Substitutions in a minibinder against osmotically inducible protein C

The target is osmotically inducible protein C from Streptomyces.

Target sequence: MPSSERSPQSAHPPRDLYSAEARSLHGTGRVDVSGRAGLPVGAPRELGGTGQGYDPEQLYAAALATCLHQAVVIAATETGVDPADSEVTARVHLGDGGAQRYTFAATAEVSLPSAGDRRERVIEHALRICPLAEHLDPPPA

Starting binder sequence: MIEFRLEDSTVRIRQLPDGRLARFLSENGSDSIKIFIGPPLKGRASEAMMRAEAERLEAYVRRVRAAQ

In silico complex, binder last:
């Protein structure tokens, strides 16, 4: 009977379409992103950093905003809504998660000037497309 | 889906097909919607659960306005 390193009943992973890598090295003030020039990074002043460069909260907000906006454009186009002048804002809140750990909580806002009554429907569709939408959170306490 | 109208805002709560509870907040006349989600629920959200979430969102709106 053939044997595999995975269970015979294990689910297959999704098809791999693309990958990207980022590397952070202590003391450089940069994160290297494959295929791009590195980004200046640092801790926020509120956590004892210099406030120079992008902090993790800003980078996470940027990833969320960019990813969701791409999904919004796809969803709008599929619905016949013009995505022109659309805007996505993501907000990331750093919190105390208990047990000596920090947490992120993320929320978003989507502007679709041309959507009329279809705005919520477009957004709902975008939320199904966007791989990072599952990381959006309930309203902050 | 449940809808609540506040003085200058509308709140809509609905459960997405994957079980997540979506909370949409819009100001009247605005072309934008604020979106609050969270982890998927195991079952169908009850009307009482959606009302509770709308009340929490209303409280949030009041806190944000009071801080301005």
């Amino acid at each position: 009977m053939p044997s595999s390193e995975r269970s015979p009943q294990s689910a297959h992973p999704p098809r791999d379409l693309y990958s990207a890598e980022a590397r952070s090295l202590h003391g450089t003030g940069r994160v290297d992103v494959s295929g791009r020039a590195g980004l200046p990074v640092g801790a926020p002043r509120e956590l004892g950093g210099t406030g120079q460069g992008y902090d993790p909260e800003q980078l996470y907000a940027a990833a969320l905003a960019t990813c969701l906006h791409q999904a919004v454009v796809i969803a709008a186009t599929e619905t016949g809504v013009d995505p022109a002048d659309s805007e996505v804002t993501a907000r990331v809140h750093l919190g105390d998660g208990g047990a000596q750990r920090y947490t992120f909580a993320a929320t978003a806002e989507v502007s679709l000037p041309s959507a009329g009554d279809r705005r919520e429907r477009v957004i709902e569709h975008a939320l199904r497309i966007c791989p990072l939408a599952e990381h959006l959170d309930p309203p902050p306490a | 889906m449940i809808e609540f109208r506040l003085e200058d805002s509308t709140v809509r709560i609905r459960q997405l097909p994957d079980g997540r509870l979506a909370r949409f907040l819009s100001e009247n006349g605005s072309d934008s919607i604020k979106i609050f989600i969270g982890p998927p629920l195991k079952g169908r959200a009850s009307e009482a659960m959606m009302r509770a979430e709308a009340e929490r969102l209303e409280a949030y709106v009041r806190r944000v306005r009071a801080a301005q």

All structures and binding effects described here are computed; none are measured.

1. The first step is R14D+K34R. On binder strand 2, R14 forms salt bridges with target E120 and E124, and on strand 4, K34 lies against target E109. Modelled with the target, the variant is seemingly a far weaker binder than the starting design, which remains the running best. It finds no reliable pose. An aspartate facing two glutamates would turn attraction into repulsion, though K34R may share the blame.

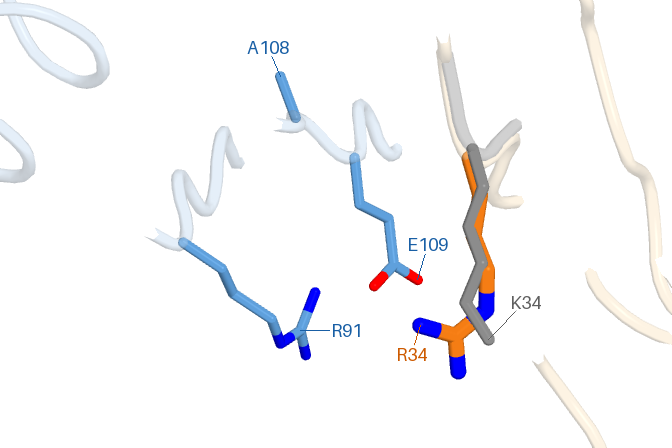
K34R beside target R91, A108 and E109, with the old side chain in gray, the new one in orange and target residues in blue. Here and below, any dashes link polar atoms that lie close in one sampled model; the text follows the consensus of the predictions, so the two can differ.

2. R63K changes a residue on binder helix 1 that hydrogen bonds to the backbone of target P140. In terms of predicted binding, it makes the binder inferior to the running best. K63 bonds to the backbone of target A141 instead, while binder P17 loses target R128 and binder R20 loses its bond to the target L127 backbone. The charge is unchanged, so arginine's reach may help seat the binder.

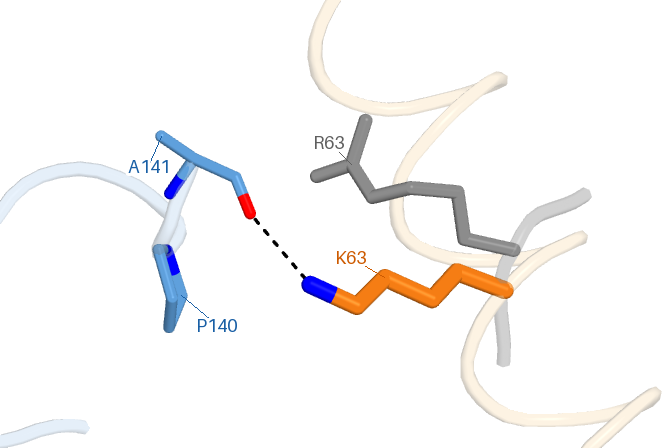
R63K with target P140 and A141.

3. D31P+S32G alters the loop before strand 4. D31 hydrogen bonds to target S111, uses its backbone to bond to target L112 and R119, and touches target P113. S32 bonds to target E109 and rests against target S111. Predicted binding is far worse than that of the running best, and the binder cannot be placed with confidence. Proline has no backbone NH and glycine no side chain, so the pair probably removes much of the loop's hydrogen bonding.

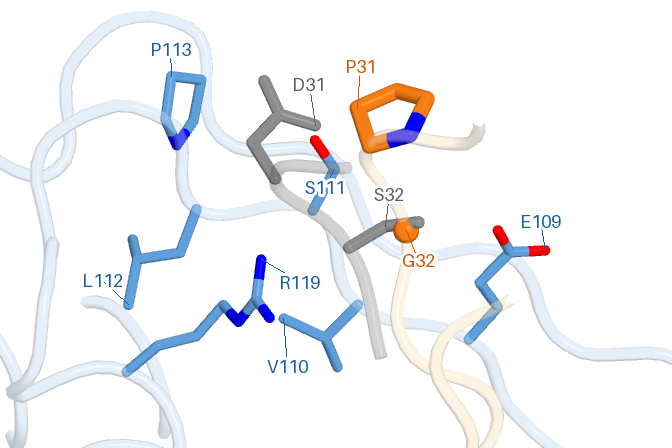
D31P+S32G with target E109, V110, S111, L112, P113 and R119.

4. I37E replaces a strand 4 residue that nestles against target L127 and L136 and pairs with the backbone of target D137. With this substitution, the modelled complex seems far more loosely bound. No dependable pose emerges. The likely cost is stripping water from a carboxylate to put it between leucines that cannot compensate its charge.

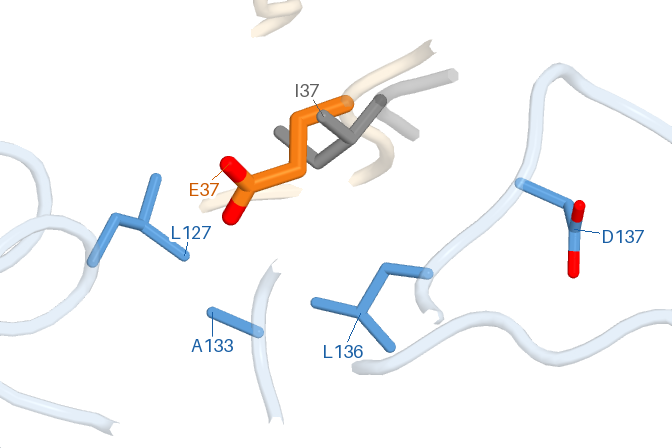
I37E, laid onto the earlier design's pose, with target L127, A133, L136 and D137.

5. R14F+F24D+I33A+F36K spans strands 2 to 4. R14 pairs with target E120 and E124, and F24 covers target E120 and L127. I33 bonds to the target V110 backbone and contacts target R119, E120 and I123, while F36 meets target T107, P138 and P139. According to the prediction, the binder becomes far worse at holding the target. There is no trustworthy pose to inspect. Salt bridges and nonpolar packing presumably go together, and no single substitution can be blamed.

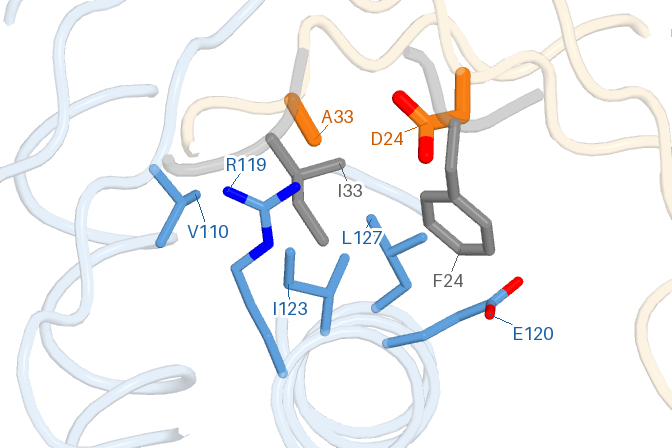
I33A and F24D with target V110, R119, E120, I123 and L127.

6. K34L changes only the strand 4 lysine lying along target E109. After K34L, the predicted affinity is far lower. The model settles on no clear arrangement, so contacts cannot explain the size of the drop. Losing a positive charge near the glutamate may matter when the replacement, short and branched, offers little in return.

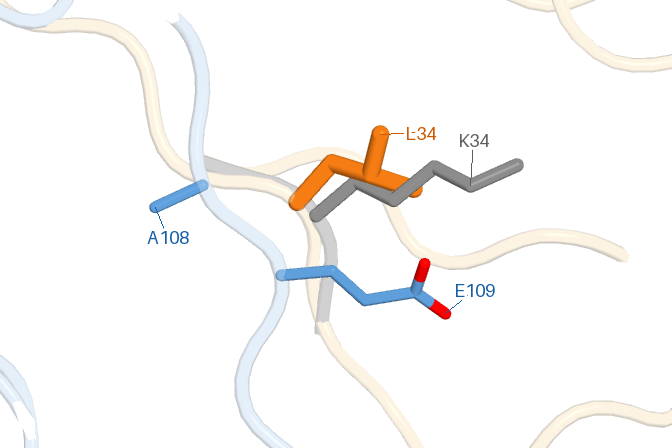
K34L with target A108 and E109.

7. P17A+D31P changes two loops: P17 leans on target R128, and D31 engages target S111, L112, P113 and R119. The modelled variant is seemingly a weaker binder than the running best. A17 makes no lasting contact, and P31 keeps only the backbone bond to target R119. Either loss could matter. The milder drop than in step 3 hints that S32G added to the damage there.

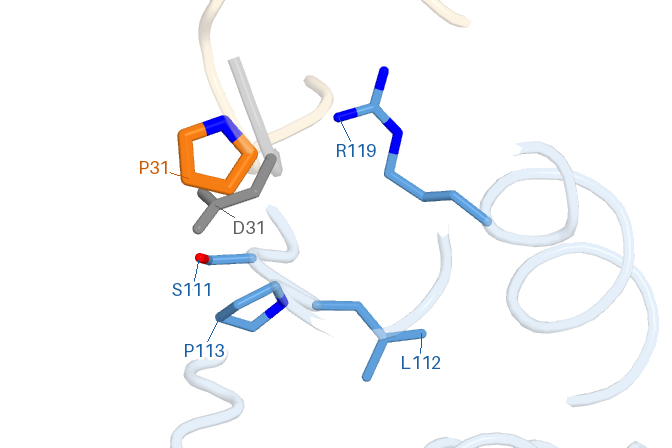
D31P with target S111, L112, P113 and R119.

8. I35E sits in the middle of strand 4, where I35 pairs with the backbone of target A108 and fits against target V110, I123 and L127. For binding, the computation puts this variant far below the running best. It yields no convincing pose. As in step 4, the probable cause is a charge pushed into a hydrophobic patch.

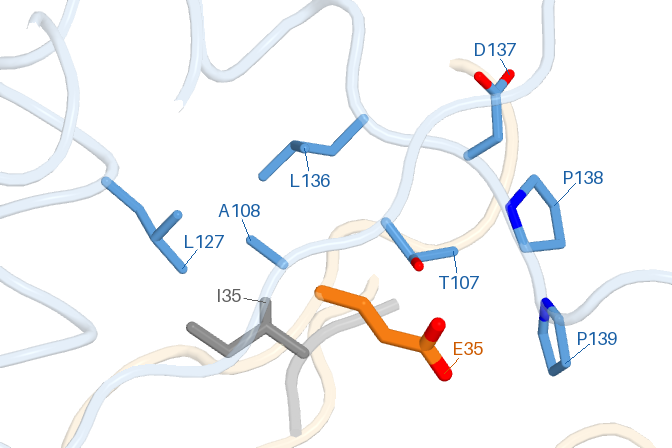
I35E, laid onto the earlier design's pose, with target residues including A108, L127 and L136.

9. K34Y+I37L changes the strand 4 residues that meet target E109 (K34) and target L127, L136 and D137 (I37). Binding is predicted to be worse than that of the running best. Y34 lies against target E109 and hydrogen bonds to it, while L37 touches only target L136 and lacks the backbone bond. Binder S26 and R56 gain hydrogen bonds, but binder L16, P17 and R20 lose contacts, and binder E27 nears the like-charged target E109. The binder appears to shift, and either substitution could be responsible.

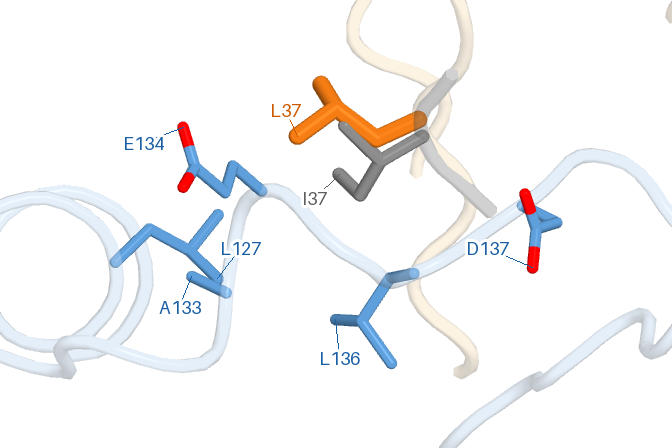
I37L with target L127, A133, E134, L136 and D137.

10. I33K+R63V replaces the strand 4 isoleucine beside target V110, R119, E120 and I123, and the helix arginine bonded to target P140. With both, the computed complex seems far more loosely bound. Its geometry is too uncertain to read. A lysine buried near target I123 and the positive R119 is a plausible cause, although step 2 suggests that losing R63 also costs something.

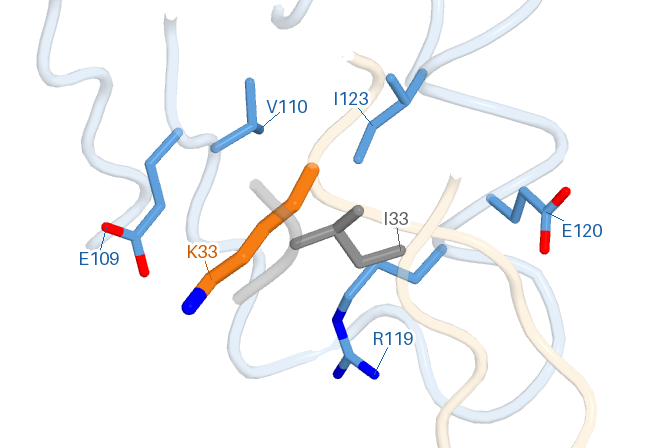
I33K, laid onto the earlier design's pose, with target E109, V110, R119, E120 and I123.

11. K34F again replaces the lysine resting on target E109. According to the prediction, it makes the binder better at holding the target, and the variant becomes the running best. F34 keeps that contact, and binder S26 and S30 gain hydrogen bonds to target R119. Against this, binder R14 and L16 lose contacts with target E124, binder P17 leaves target R128, and binder E27 approaches target E109. A positive charge is evidently dispensable here, yet leucine shows that hydrophobicity is not enough. A flat ring may suit this spot; tyrosine and arginine came with other substitutions, so neither is a clean comparison.

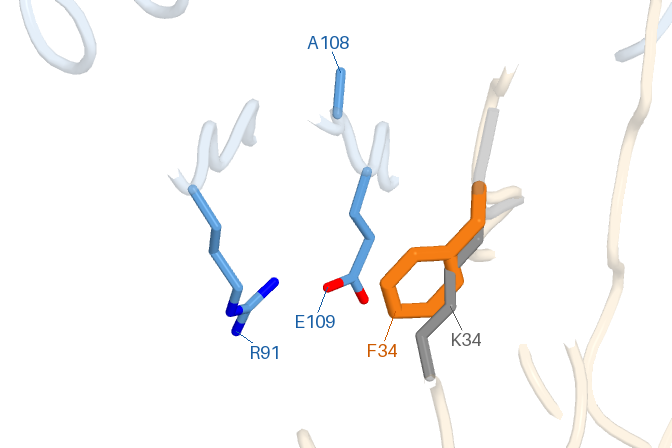
K34F with target R91, A108 and E109.

12. A22L+E27P changes strand 3, where A22 has no consistent target contact and E27 sits near target E109. After these substitutions, the predicted affinity is higher, and both are carried forward. L22 reaches target E124, while P27 makes no regular contact. Binder R14 regains its salt bridge to target E124 and binder F24 settles against target E120 and E124, though the new bonds from S26 and S30 disappear. Added packing and relief of charge repulsion are both plausible, and this step cannot separate them.

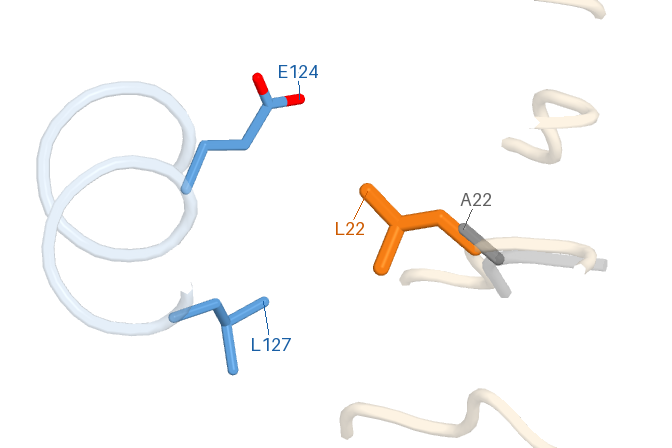
A22L with target E124 and L127.

13. G38Y alters the loop after strand 4, where G38 makes a backbone hydrogen bond with target L136. The modelled variant is seemingly no different as a binder, so G38 stays. Y38 lies against target P138 but loses the backbone bond. Binder L22 gains contact with target L127, and binder R56 bonds to the target P140 backbone. The gains and the loss may simply cancel.

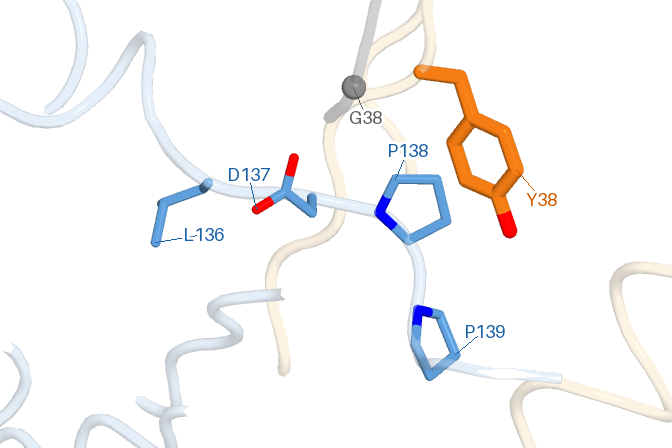
G38Y with target L136, D137, P138 and P139.

14. I35V+E58Y trims the strand 4 side chain touching target V110, I123 and L127, and changes a helix residue with no stable target contact. In terms of predicted binding, the variant is on par with the running best and is not kept. V35 retains the backbone bond to target A108 but rests only on target I123, and Y58 stays off the interface. Valine seems tolerable where glutamate is not, probably because it is still nonpolar and favors a strand.

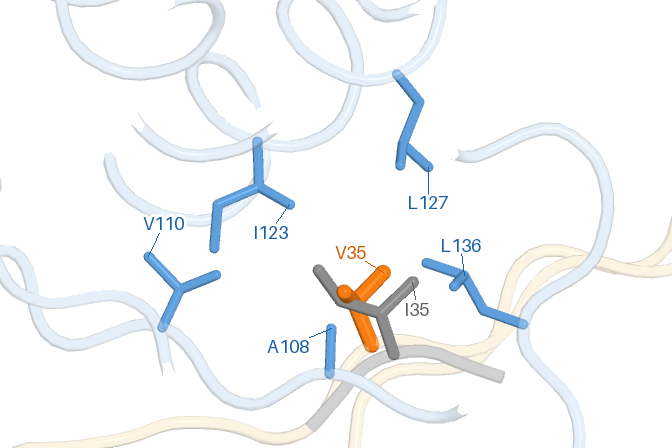
I35V with target A108, V110, I123, L127 and L136.

15. P17L+R20E+R23K+V64A involves a loop, strand 3 and the helix. P17 now has no persistent contact, R20 grazes target E134, R23 rests on target P138, and V64 meets target R91. Expected binding is worse than that of the running best. L17 remains out of contact, E20 still grazes target E134, K23 brushes target D137, and A64 keeps target R91. Binder F24 and D31 lose some contacts. An acid near target E134 could be unfavorable, but that contact is too marginal to establish the cause.

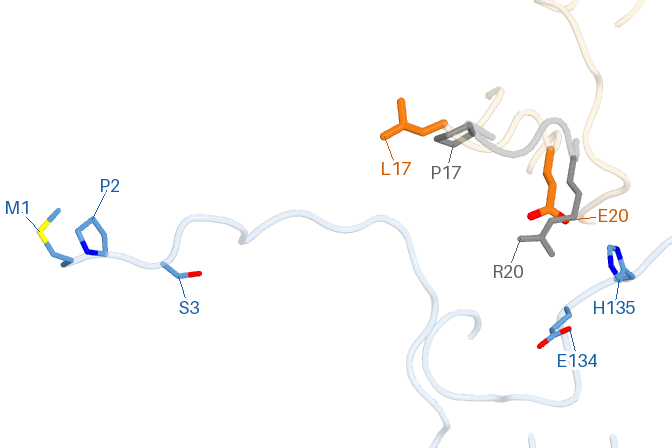
R20E and P17L with target M1, P2, S3, E134 and H135.

16. R23K+I35V+I37L+L57V changes strands 3 and 4 and the helix. R23 touches target P138, I35 meets target A108, V110, I123 and L127, I37 lies on target L136, and L57 on target P139. With these substitutions, the modelled complex seems more tightly bound, and all are kept. K23 forms a salt bridge with target D137, and V35 keeps target A108 and I123. L37 contacts target L127 and pairs with the target L136 backbone, while V57 meets target P138. Binder R20 and S26 gain hydrogen bonds, as F24 and D31 lose contacts. R23K, I35V and I37L each appear earlier in combinations that bring no gain, so the benefit may come from L57V or from how the set fits together.

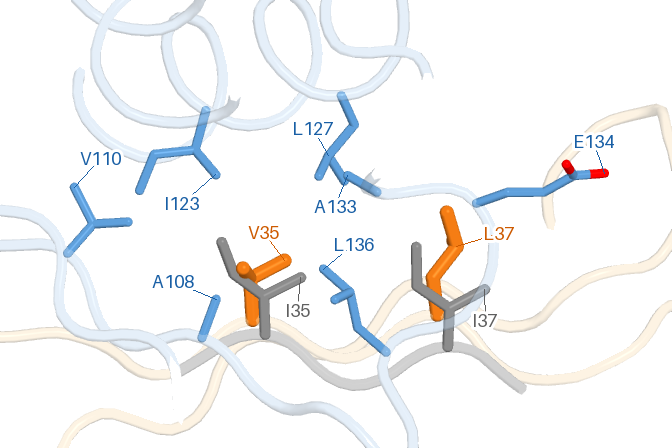
I35V and I37L with target A108, V110, I123, L127, A133, E134 and L136.

The overall best is the step 16 design, A22L+R23K+E27P+K34F+I35V+I37L+L57V. It is predicted to bind far better than the start, with a confidently modelled interface.

Final binder sequence: MIEFRLEDSTVRIRQLPDGRLLKFLSPNGSDSIFVFLGPPLKGRASEAMMRAEAERVEAYVRRVRAAQ

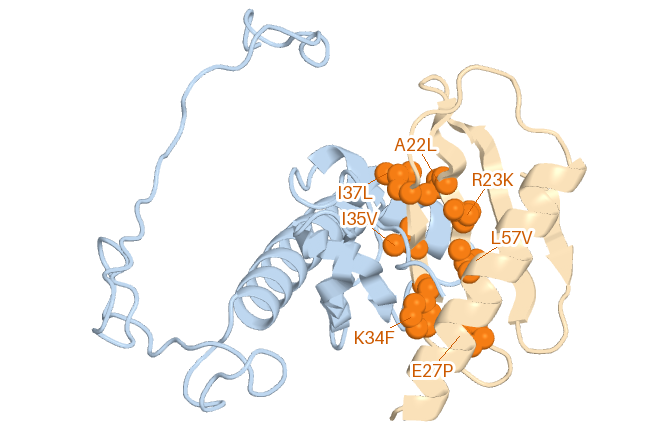
The whole final complex, with the target in pale blue, the binder in pale orange and side chains that differ from the start as orange spheres.

The predictions favor a binder whose strand 4 pairs with the target backbone, using positions 33, 35 and 37 against target V110, A108 and L136. Those positions suit aliphatic side chains, which cover the patch around target V110, I123 and L127. Between them, phenylalanine does best of the residues tried at 34, and binder F36 spans target T107, L136 and P138. Binder L22 and F24 extend the packing onto the target helix, while binder V57 and Y60 cover target P138.

Around that core, the predictions favor positive side chains facing acids: binder R12 and R14 at target E120 and E124, and binder K23 and R56 at target D137. They also favor keeping the polar D31 and S32 in the binder loop, and arginine over lysine at 63. The clearest things to avoid are glutamate at 35 or 37 and leucine at 34. Lysine at 33, proline at 31 and an acid at 14 also look risky, though that evidence comes only from combined substitutions.